Researcher: Tyr56 stands out on this target, an aromatic side chain on a helix face crowded with acids: Asp59, Glu62, Glu66, Asp90 and Glu97. The target is a RidA family protein from Phycisphaerales, and the binder is a nanobody, numbered here sequentially along its chain. These are the two starting sequences.

Target: MPHQRQRVLTGTTWEERNGYARAVRVGPFVYVSGTIAADEAGNIHAPESTFLQTMYALDKIEGALEKLGATKRDVVRTRIFVKHIRNQDDAGRAHLEFFGDLMPCCTMLEVSALASPMALVEIEVDAVIAAELPGG
Starting nanobody: QVQLQESGGGLVQAGGSLRLSCAASGTIRNVLFEGWYRQAPGKEREFVATITAGGTTYYADSVKGRFTISRDNAKNTVYLQMNSLKPEDTAVYYCAVIGRPDYGPDYWGQGTQVTVSS

The predicted pose of the binder on its target:
Amino acid sequence: MPHQRQRVLTGTTWEERNGYARAVRVGPFVYVSGTIAADEAGNIHAPESTFLQTMYALDKIEGALEKLGATKRDVVRTRIFVKHIRNQDDAGRAHLEFFGDLMPCCTMLEVSALASPMALVEIEVDAVIAAELPGG
Amino acid sequence: QVQLQESGGGLVQAGGSLRLSCAASGTIRNVLFEGWYRQAPGKEREFVATITAGGTTYYADSVKGRFTISRDNAKNTVYLQMNSLKPEDTAVYYCAVIGRPDYGPDYWGQGTQVTVSS
């Protein structure tokens, strides 16, 4: 039987304008949209720091996961899109601090542009709530 | 409402040192970062130093090796030790507490002036 689709909406103009949710859950599977370090007013936190933006974005992702009954322990894959590859170590340090020994799969790529000109990083995640998978 | 109060600013000769303090008037929950920002006349506010909730420190390239951020949890106070000061460090320094998104607000101090003479 198909599972109900649960969504997280944060009320941004981007969500309404472009028809997407911050996060979606179907059964044990949770997907969080590309997330940048934008605050409630839409301003990018710490425009000069990839490390701080990565930490901020990951915390927003954690909030979205928690609203859907998941935690960072359920994350199986991260994709990190950086504006400047020379800052990969700053993004990586933030990723390590956030995930520690959880060690999700990770892809990190340089991109030519992000949708917000002050954004240095955008992150999406996939999660699986393993406790809700069938036993056999 | 919690307030942040900076102290320790002032006038100092190039090469000198200052220690800034940021005391919170109450308990702040759901903190993501605690740190220092600065704004020179005619410039945008810029990041200086932060300490994460987990205790990791991070510095702007312009201050690495010269500035040290630290926290005294017993006193609910964050410090910025500024050594080898340069005229370009002249600015109003703001203490900030950045709340976890969706869980709490950001808090900013009123600022303290640091002036470095040549």
């Amino acid at each position: 039987m198909p599972h109900q689709r649960q969504r997280v909406l944060t009320g941004t103009t981007w969500e309404e304008r472009n028809g997407y949710a911050r996060a979606v859950r179907v059964g044990p599977f949770v997907y969080v949209s590309g997330t940048i370090a934008a605050d409630e007013a839409g301003n990018i936190h710490a425009p000069e720091s990839t490390f701080l933006q990565t930490m901020y974005a990951l915390d927003k992702i954690e909030g979205a996961l928690e609203k859907l009954g998941a935690t960072k322990r359920d994350v199986v894959r991260t994709r990190i899109f950086v504006k400047h590859i020379r800052n990969q170590d700053d993004a990586g340090r933030a990723h390590l601090e956030f995930f520690g020994d959880l060690m999700p799969c990770c892809t990190m790529l340089e991109v030519s542009a992000l949708a917000s000109p002050m954004a240095l990083v955008e992150i999406e995640v996939d999660a699986v709530i393993a406790a809700e998978l069938p036993g056999g | 409402q919690v307030q942040l109060q900076e102290s320790g600013g002032g006038l100092v000769q190039a090469g000198g040192s200052l220690r800034l303090s940021c005391a919170a008037s109450g308990t702040i929950r759901n903190v993501l970062f605690e740190g220092w920002y600065r704004q020179a006349p005619g410039k945008e506010r810029e990041f200086v130093a932060t300490i994460t909730a987990g205790g990791t420190t991070y510095y702007a390239d312009s201050v690495k090796g010269r500035f040290t951020i630290s926290r005294d949890n017993a006193k609910n106070t964050v410090y910025l030790q500024m050594n080898s000061l340069k005229p370009e460090d002249t600015a109003v320094y703001y203490c900030a507490v950045i709340g976890r998104p969706d869980y709490g607000p950001d808090y900013w101090g009123q600022g303290t002036q640091v002036t470095v003479s040549s």

What holds them together at the outset?

Modeller: In the model, the nanobody's Leu32, in CDR1, and Pro101, in CDR3, both rest against the target's Tyr56 and Asp59. CDR1 also sends Phe33 toward the target's Leu52 and Met55. From CDR2, Thr52 and Thr56 hydrogen-bond to the target's Glu97, and Tyr58 to its Asp90. In CDR3, Arg100 forms salt bridges with the target's Asp59 and Glu62, while Tyr103 hydrogen-bonds to its Glu66. All of this is computed, not measured: both the structures and the effects we discuss come from a structure prediction model and its own score for the interface.

Researcher: Take the first variant, proline 101 to arginine in CDR3. How does it compare with the starting design?

Modeller: Predicted binding is improved, so arginine 101 is carried forward. Proline touches the target's Tyr56, Asp59 and Lys60 through packing alone. Arginine keeps the packing on Tyr56 and Lys60, and adds a hydrogen bond to Tyr56, a salt bridge with the target's Glu40 and a backbone hydrogen bond to Asp59. The likely reason is charge: a positive side chain suits an acidic neighbourhood.

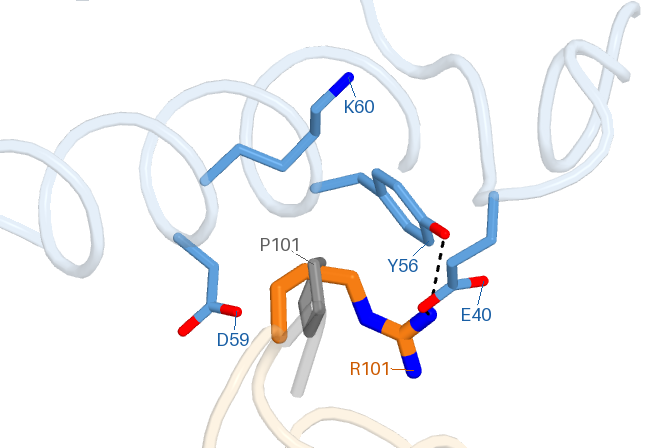
Proline 101 to arginine, with the old side chain in gray, the new one in orange and the target's Glu40, Tyr56, Asp59 and Lys60 in blue. Only one of the repeated predictions is pictured each time, with dashes for its possible hydrogen bonds; only those that persist from model to model count as bonds in the text.

Researcher: The next variant carries two mutations, phenylalanine 33 to tyrosine in CDR1 and tyrosine 103 to lysine in CDR3. What happens?

Modeller: The modelled interaction gets stronger, and both mutations join the incumbent. Phenylalanine 33 packs on the target's Leu52 and Met55; tyrosine keeps Leu52 and gains a hydrogen bond to His45. At 103, a hydrogen bond to the target's Glu66 gives way to a salt bridge. Added polarity at one site and positive charge at the other both plausibly help, but the pair is scored together, so neither can claim the gain.

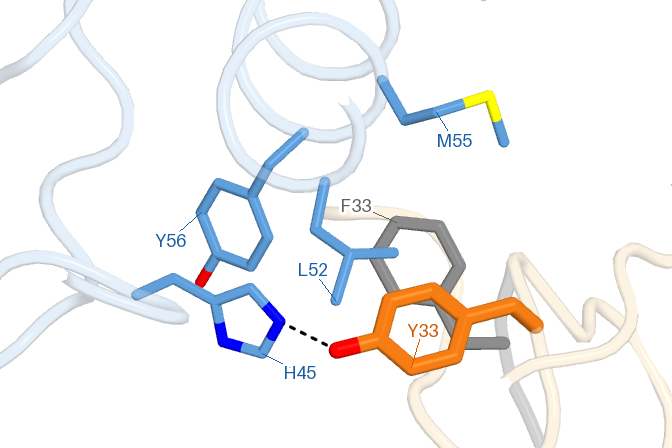
Phenylalanine 33 to tyrosine, beside the target's His45, Leu52, Met55 and Tyr56.

Researcher: Now position 101 again, this time arginine 101 to isoleucine, on its own.

Modeller: It scores below the incumbent, so arginine stays. In the incumbent, arginine 101 hydrogen-bonds to the target's Tyr56, packs on Tyr56 and Lys60, and holds Asp59 through its backbone. Isoleucine keeps the packing and the backbone bond, but being nonpolar it cannot replace the side chain's hydrogen bond, which may be what costs it. Elsewhere, the nanobody's Asp102 also loses its salt bridge with the target's Lys67, and Ile98 its packing on His45.

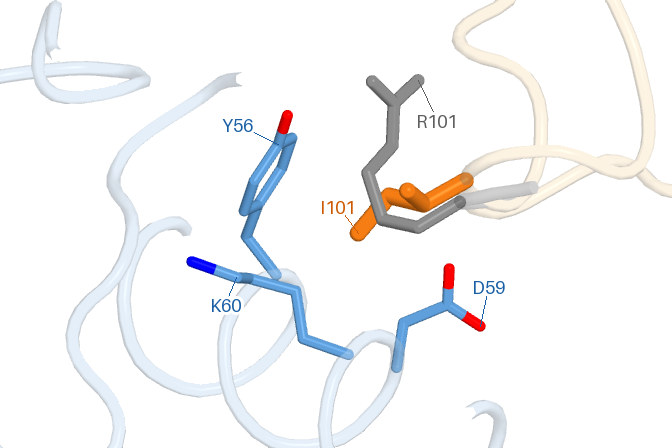
Arginine 101 to isoleucine, with the target's Tyr56, Asp59 and Lys60.

Researcher: What about glycine 54 to aspartate in CDR2, together with aspartate 102 to leucine in CDR3?

Modeller: Predicted affinity decreases, and the incumbent stands. Glycine 54 has only marginal contact with the target's Glu97, and aspartate sets a second negative charge near it. At 102, leucine gives up the salt bridge with the target's Lys67 and makes little contact in return. Both changes look unfavourable on charge grounds, though the prediction doesn't say how much each contributes.

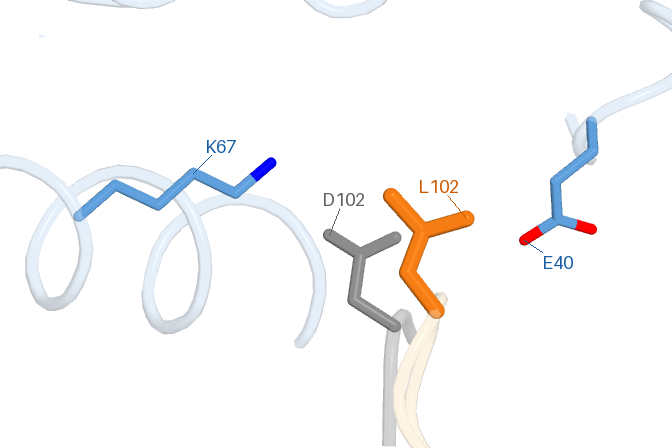
Aspartate 102 to leucine, with the target's Glu40 and Lys67.

Researcher: Consider two serines in CDR3: isoleucine 98 to serine and arginine 101 to serine.

Modeller: The pair is predicted to be strongly damaging, and neither is kept. Isoleucine 98 packs on the target's His45, and arginine 101 engages Tyr56, Lys60 and Asp59. With both replaced, the model no longer places the nanobody reliably, so there are no new contacts to interpret. Serine is smaller than either residue and offers less to pack with, a plausible but unproven cause.

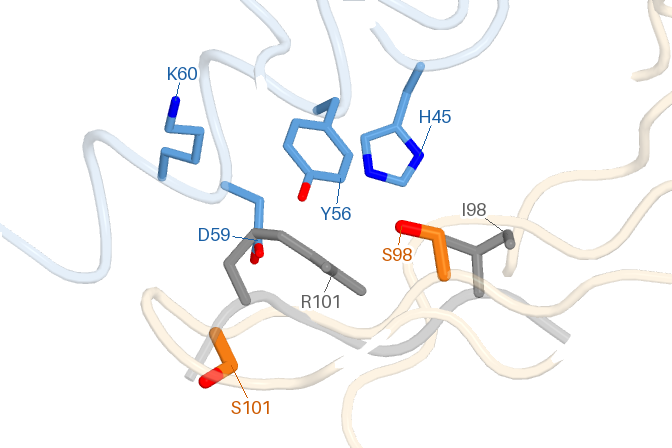
Isoleucine 98 to serine and arginine 101 to serine, with the target's His45, Tyr56, Asp59 and Lys60.

Researcher: And isoleucine 98 to phenylalanine, alone?

Modeller: The modelled interaction gets much weaker, so isoleucine remains. Phenylalanine still packs on the target's His45, just as isoleucine does. The visible loss is next door, where the nanobody's Arg101 lets go of the target's Tyr56. Perhaps the bulkier ring disturbs its neighbour.

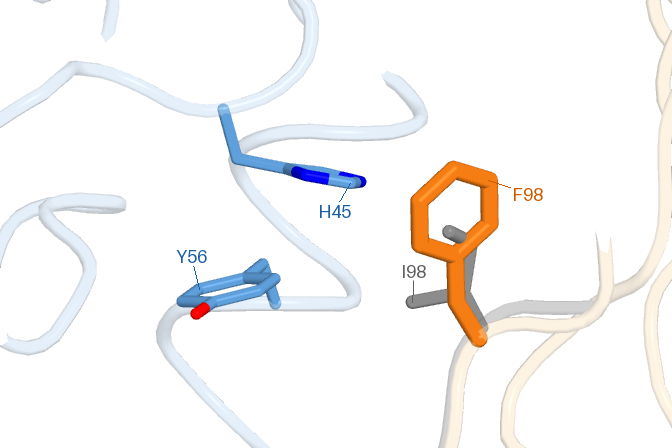
Isoleucine 98 to phenylalanine, with the target's His45 and Tyr56.

Researcher: Moving to CDR2: threonine 52 to lysine with tyrosine 58 to serine.

Modeller: Predicted binding is sharply reduced, and the incumbent is unchanged. Threonine 52 hydrogen-bonds to the target's Glu97 and packs on Phe51, Met55 and Glu97. Tyrosine 58 packs on the target's Phe51, Asp90 and Arg93, with a hydrogen bond to Asp90. The variant has no dependable placement, so the contacts can't tell us why it fails. On charge alone, a lysine near Glu97 might even have seemed attractive.

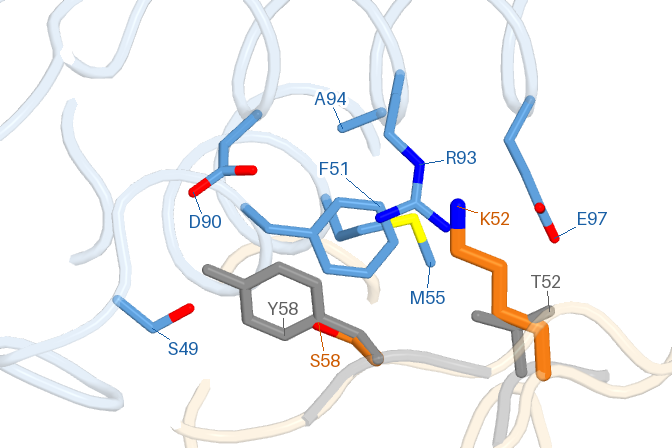
Threonine 52 to lysine and tyrosine 58 to serine, laid onto the earlier design's pose, with the target's Ser49, Phe51, Met55, Asp90, Arg93, Ala94 and Glu97.

Researcher: Then tyrosine 33 to lysine in CDR1, combined with arginine 100 to aspartate in CDR3?

Modeller: This one scores far below the incumbent and is dropped. Tyrosine 33 hydrogen-bonds to the target's His45 and packs on Leu52, while arginine 100 pairs with Asp59 and Glu62. Again the model settles on no trustworthy arrangement. Aspartate at 100 would bring negative charge toward two acids, a probable source of repulsion, but the effect of lysine 33 isn't separated from it.

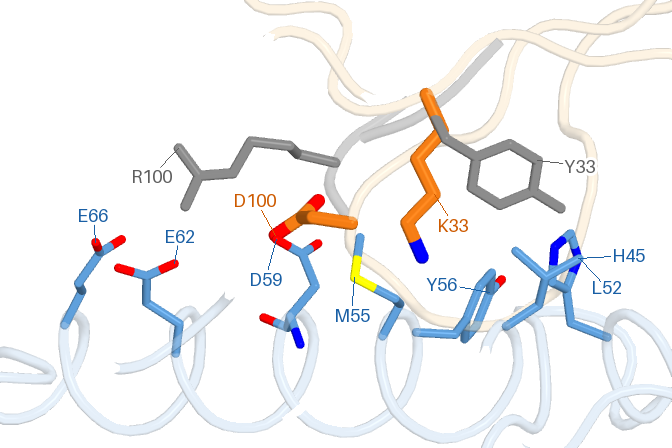
Tyrosine 33 to lysine and arginine 100 to aspartate, laid onto the earlier design's pose, with the target's His45, Leu52, Met55, Tyr56, Asp59, Glu62 and Glu66.

Researcher: Aspartate 102 to proline, as a single mutation?

Modeller: It is predicted to be highly damaging, and aspartate stays. Aspartate 102 has a salt bridge with the target's Lys67; proline, uncharged, has no lasting contact with the target. The lost charge pairing may contribute, but one contact hardly accounts for so large a drop.

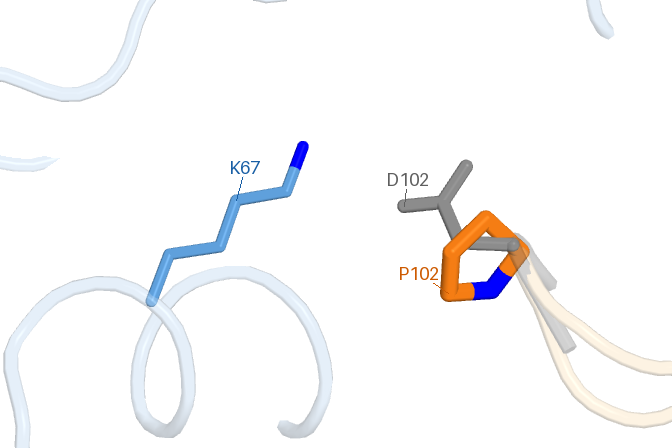
Aspartate 102 to proline, with the target's Lys67.

Researcher: Next, a triple variant: alanine 53 to proline and tyrosine 58 to aspartate in CDR2, plus arginine 101 to isoleucine in CDR3.

Modeller: Predicted affinity increases, and all three mutations enter the incumbent. Position 53 has no lasting target contact before or after. Aspartate 58 keeps packing on the target's Phe51, and swaps the hydrogen bond to Asp90 for one to Ser49 and a salt bridge with Arg93. That opposite-charge pairing may outweigh its closeness to Asp90. Isoleucine 101 packs on the target's Tyr56, Asp59 and Lys60, and its backbone still bonds to Asp59.

Researcher: Yet isoleucine 101 scored below arginine by itself.

Modeller: Yes, in the earlier incumbent. Here it arrives with two companions, and nothing isolates its share. The salt bridge between the nanobody's Asp102 and the target's Lys67 also disappears, so that contact isn't indispensable.

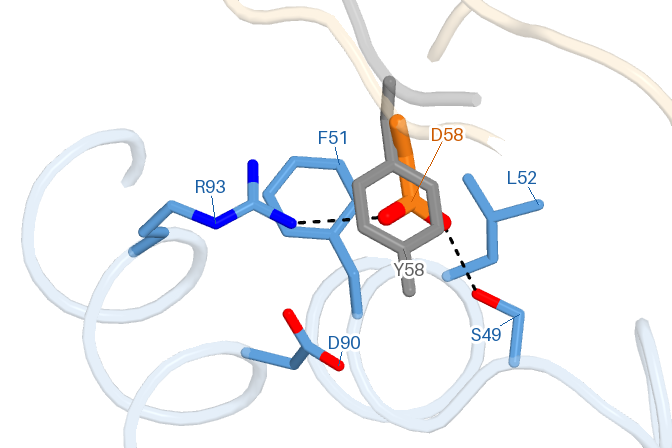
Tyrosine 58 to aspartate, with the target's Ser49, Phe51, Leu52, Asp90 and Arg93.

Researcher: In CDR1, leucine 32 to phenylalanine and tyrosine 33 to asparagine?

Modeller: Together they score far below the incumbent, which is retained. Leucine 32 packs on the target's Met55, Tyr56 and Asp59, and tyrosine 33 reaches His45 and Leu52. The variant's placement is too uncertain to read. Asparagine does lack tyrosine's aromatic ring, which may matter, but the change at 32 is not scored separately.

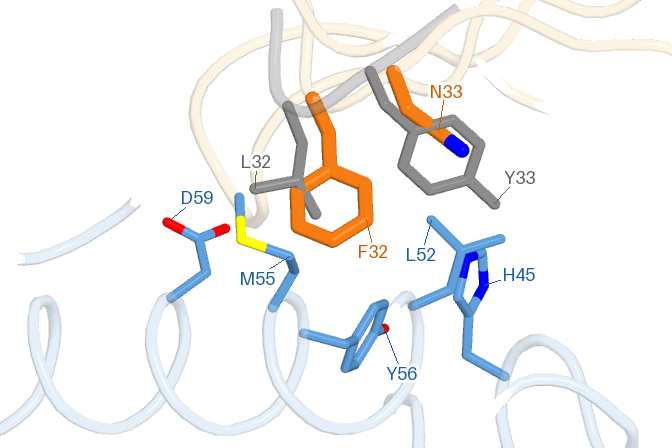
Leucine 32 to phenylalanine and tyrosine 33 to asparagine, with the target's His45, Leu52, Met55, Tyr56 and Asp59.

Researcher: Three conservative swaps in CDR3: arginine 100 to lysine, isoleucine 101 to leucine and lysine 103 to arginine.

Modeller: Predicted binding is reduced, so none is adopted. Lysine 100 still packs on the target's Asp59 but loses the salt bridges with Asp59 and Glu62. Leucine 101 keeps Tyr56, Lys60 and the backbone bond to Asp59, without packing on Asp59. Arginine 103 preserves the salt bridge with Glu66. The missing salt bridges at 100 are the clearest suspect, not a proven cause.

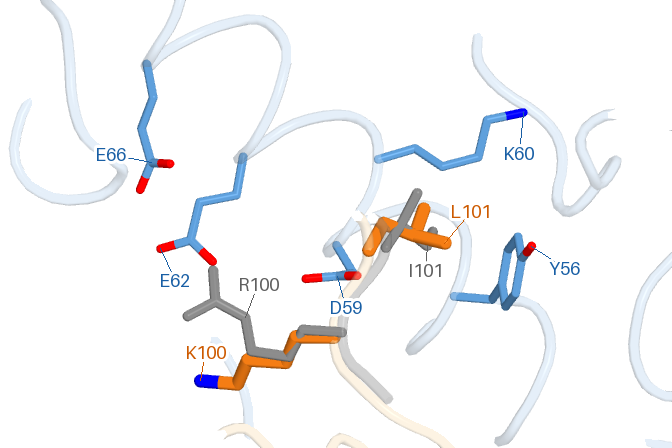
Arginine 100 to lysine and isoleucine 101 to leucine, with the target's Tyr56, Asp59, Lys60, Glu62 and Glu66.

Researcher: How about tyrosine 33 to glycine, glycine 54 to arginine and isoleucine 101 to leucine?

Modeller: The modelled interaction gets much weaker, and the incumbent holds. Glycine 33 has no side chain to replace tyrosine's contacts with the target's His45 and Leu52, a likely part of the loss. Arginine 54 does gain packing on the target's Glu97, and leucine 101 behaves as in the previous variant. The three effects remain entangled.

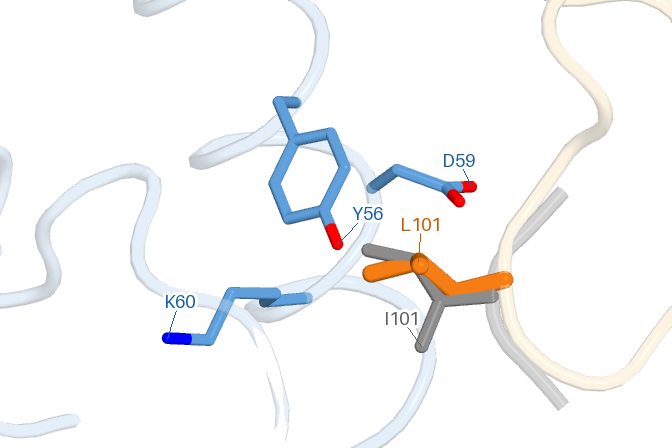
Isoleucine 101 to leucine, with the target's Tyr56, Asp59 and Lys60.

Researcher: Then leucine 32 to tyrosine, threonine 57 to glutamine and arginine 100 to tyrosine.

Modeller: Another large predicted decrease, and nothing is carried forward. Tyrosine 32 gains hydrogen bonds to the target's Asp59 and to the backbone of Met55 and Tyr56, while position 57 keeps its own backbone bond to Arg93. Tyrosine 100, however, is uncharged: the salt bridges with Asp59 and Glu62 vanish, leaving slim contact with Asp59. The nanobody's Lys103 also loses its salt bridge with Glu66. Added bonds at 32 evidently don't rescue the combination.

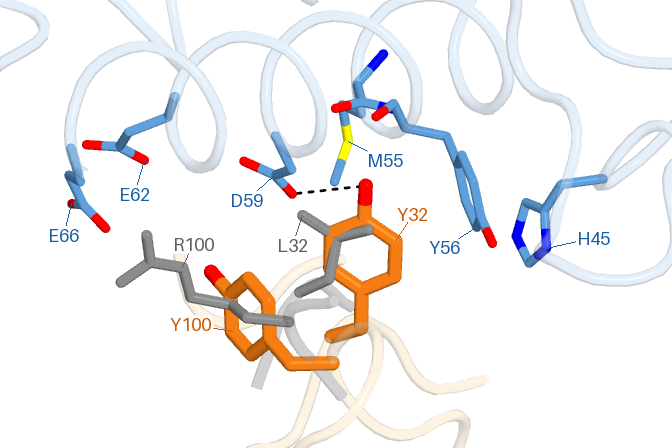
Leucine 32 to tyrosine and arginine 100 to tyrosine, with the target's His45, Met55, Tyr56, Asp59, Glu62 and Glu66.

Researcher: And tyrosine 33 to leucine with threonine 52 to leucine?

Modeller: It is predicted to be severely damaging, so both original residues stay. Leucine 33 still packs on the target's Leu52 but loses His45. Leucine 52 packs on Phe51, Met55 and Glu97, yet gives up the hydrogen bond to Glu97. Lost polarity at both positions probably hurts, in shares we can't assign.

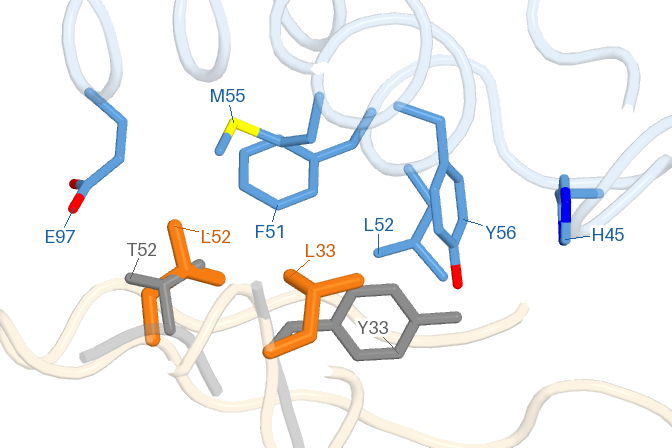
Tyrosine 33 to leucine and threonine 52 to leucine, with the target's His45, Phe51, Leu52, Met55, Tyr56 and Glu97.

Researcher: So which design ends up as the overall best?

Modeller: The one from the triple variant. It differs from the start by tyrosine 33, proline 53, aspartate 58, isoleucine 101 and lysine 103, and its predicted binding is far better than the starting design's.

Final nanobody: QVQLQESGGGLVQAGGSLRLSCAASGTIRNVLYEGWYRQAPGKEREFVATITPGGTTDYADSVKGRFTISRDNAKNTVYLQMNSLKPEDTAVYYCAVIGRIDKGPDYWGQGTQVTVSS

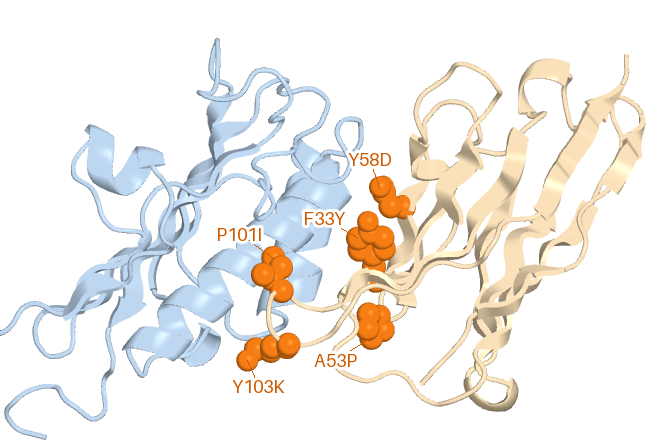
The whole final complex, with the target in pale blue, the nanobody in pale orange and the side chains that differ from the start as orange spheres.

Researcher: What does this target want from a binder, then?

Modeller: The predictions favor positive charge facing the acidic helices. Arginine 100 opposite the target's Asp59 and Glu62 is the steadiest example: aspartate, lysine and tyrosine there all appear in losing variants, though always with companions. Lysine 103 suits Glu66, and arginine may serve too.

In CDR1, they favor tyrosine at 33, which combines packing on Leu52 with a hydrogen bond to His45; every replacement tried from tyrosine loses, again in company. Leucine 32 is a sound nonpolar partner for Met55 and Tyr56. In CDR2, threonine 52 pairs small size with a hydrogen bond to Glu97, and aspartate 58 can reach Arg93. Added negative charge near Glu97 is best avoided.

Position 101 depends on context: arginine beats isoleucine in one background, yet isoleucine sits in the final design. Isoleucine 98 and aspartate 102 are best left alone, since a single mutation at either is predicted to be very costly, for reasons the contacts only partly show. Whether any of these nanobodies really binds remains unknown.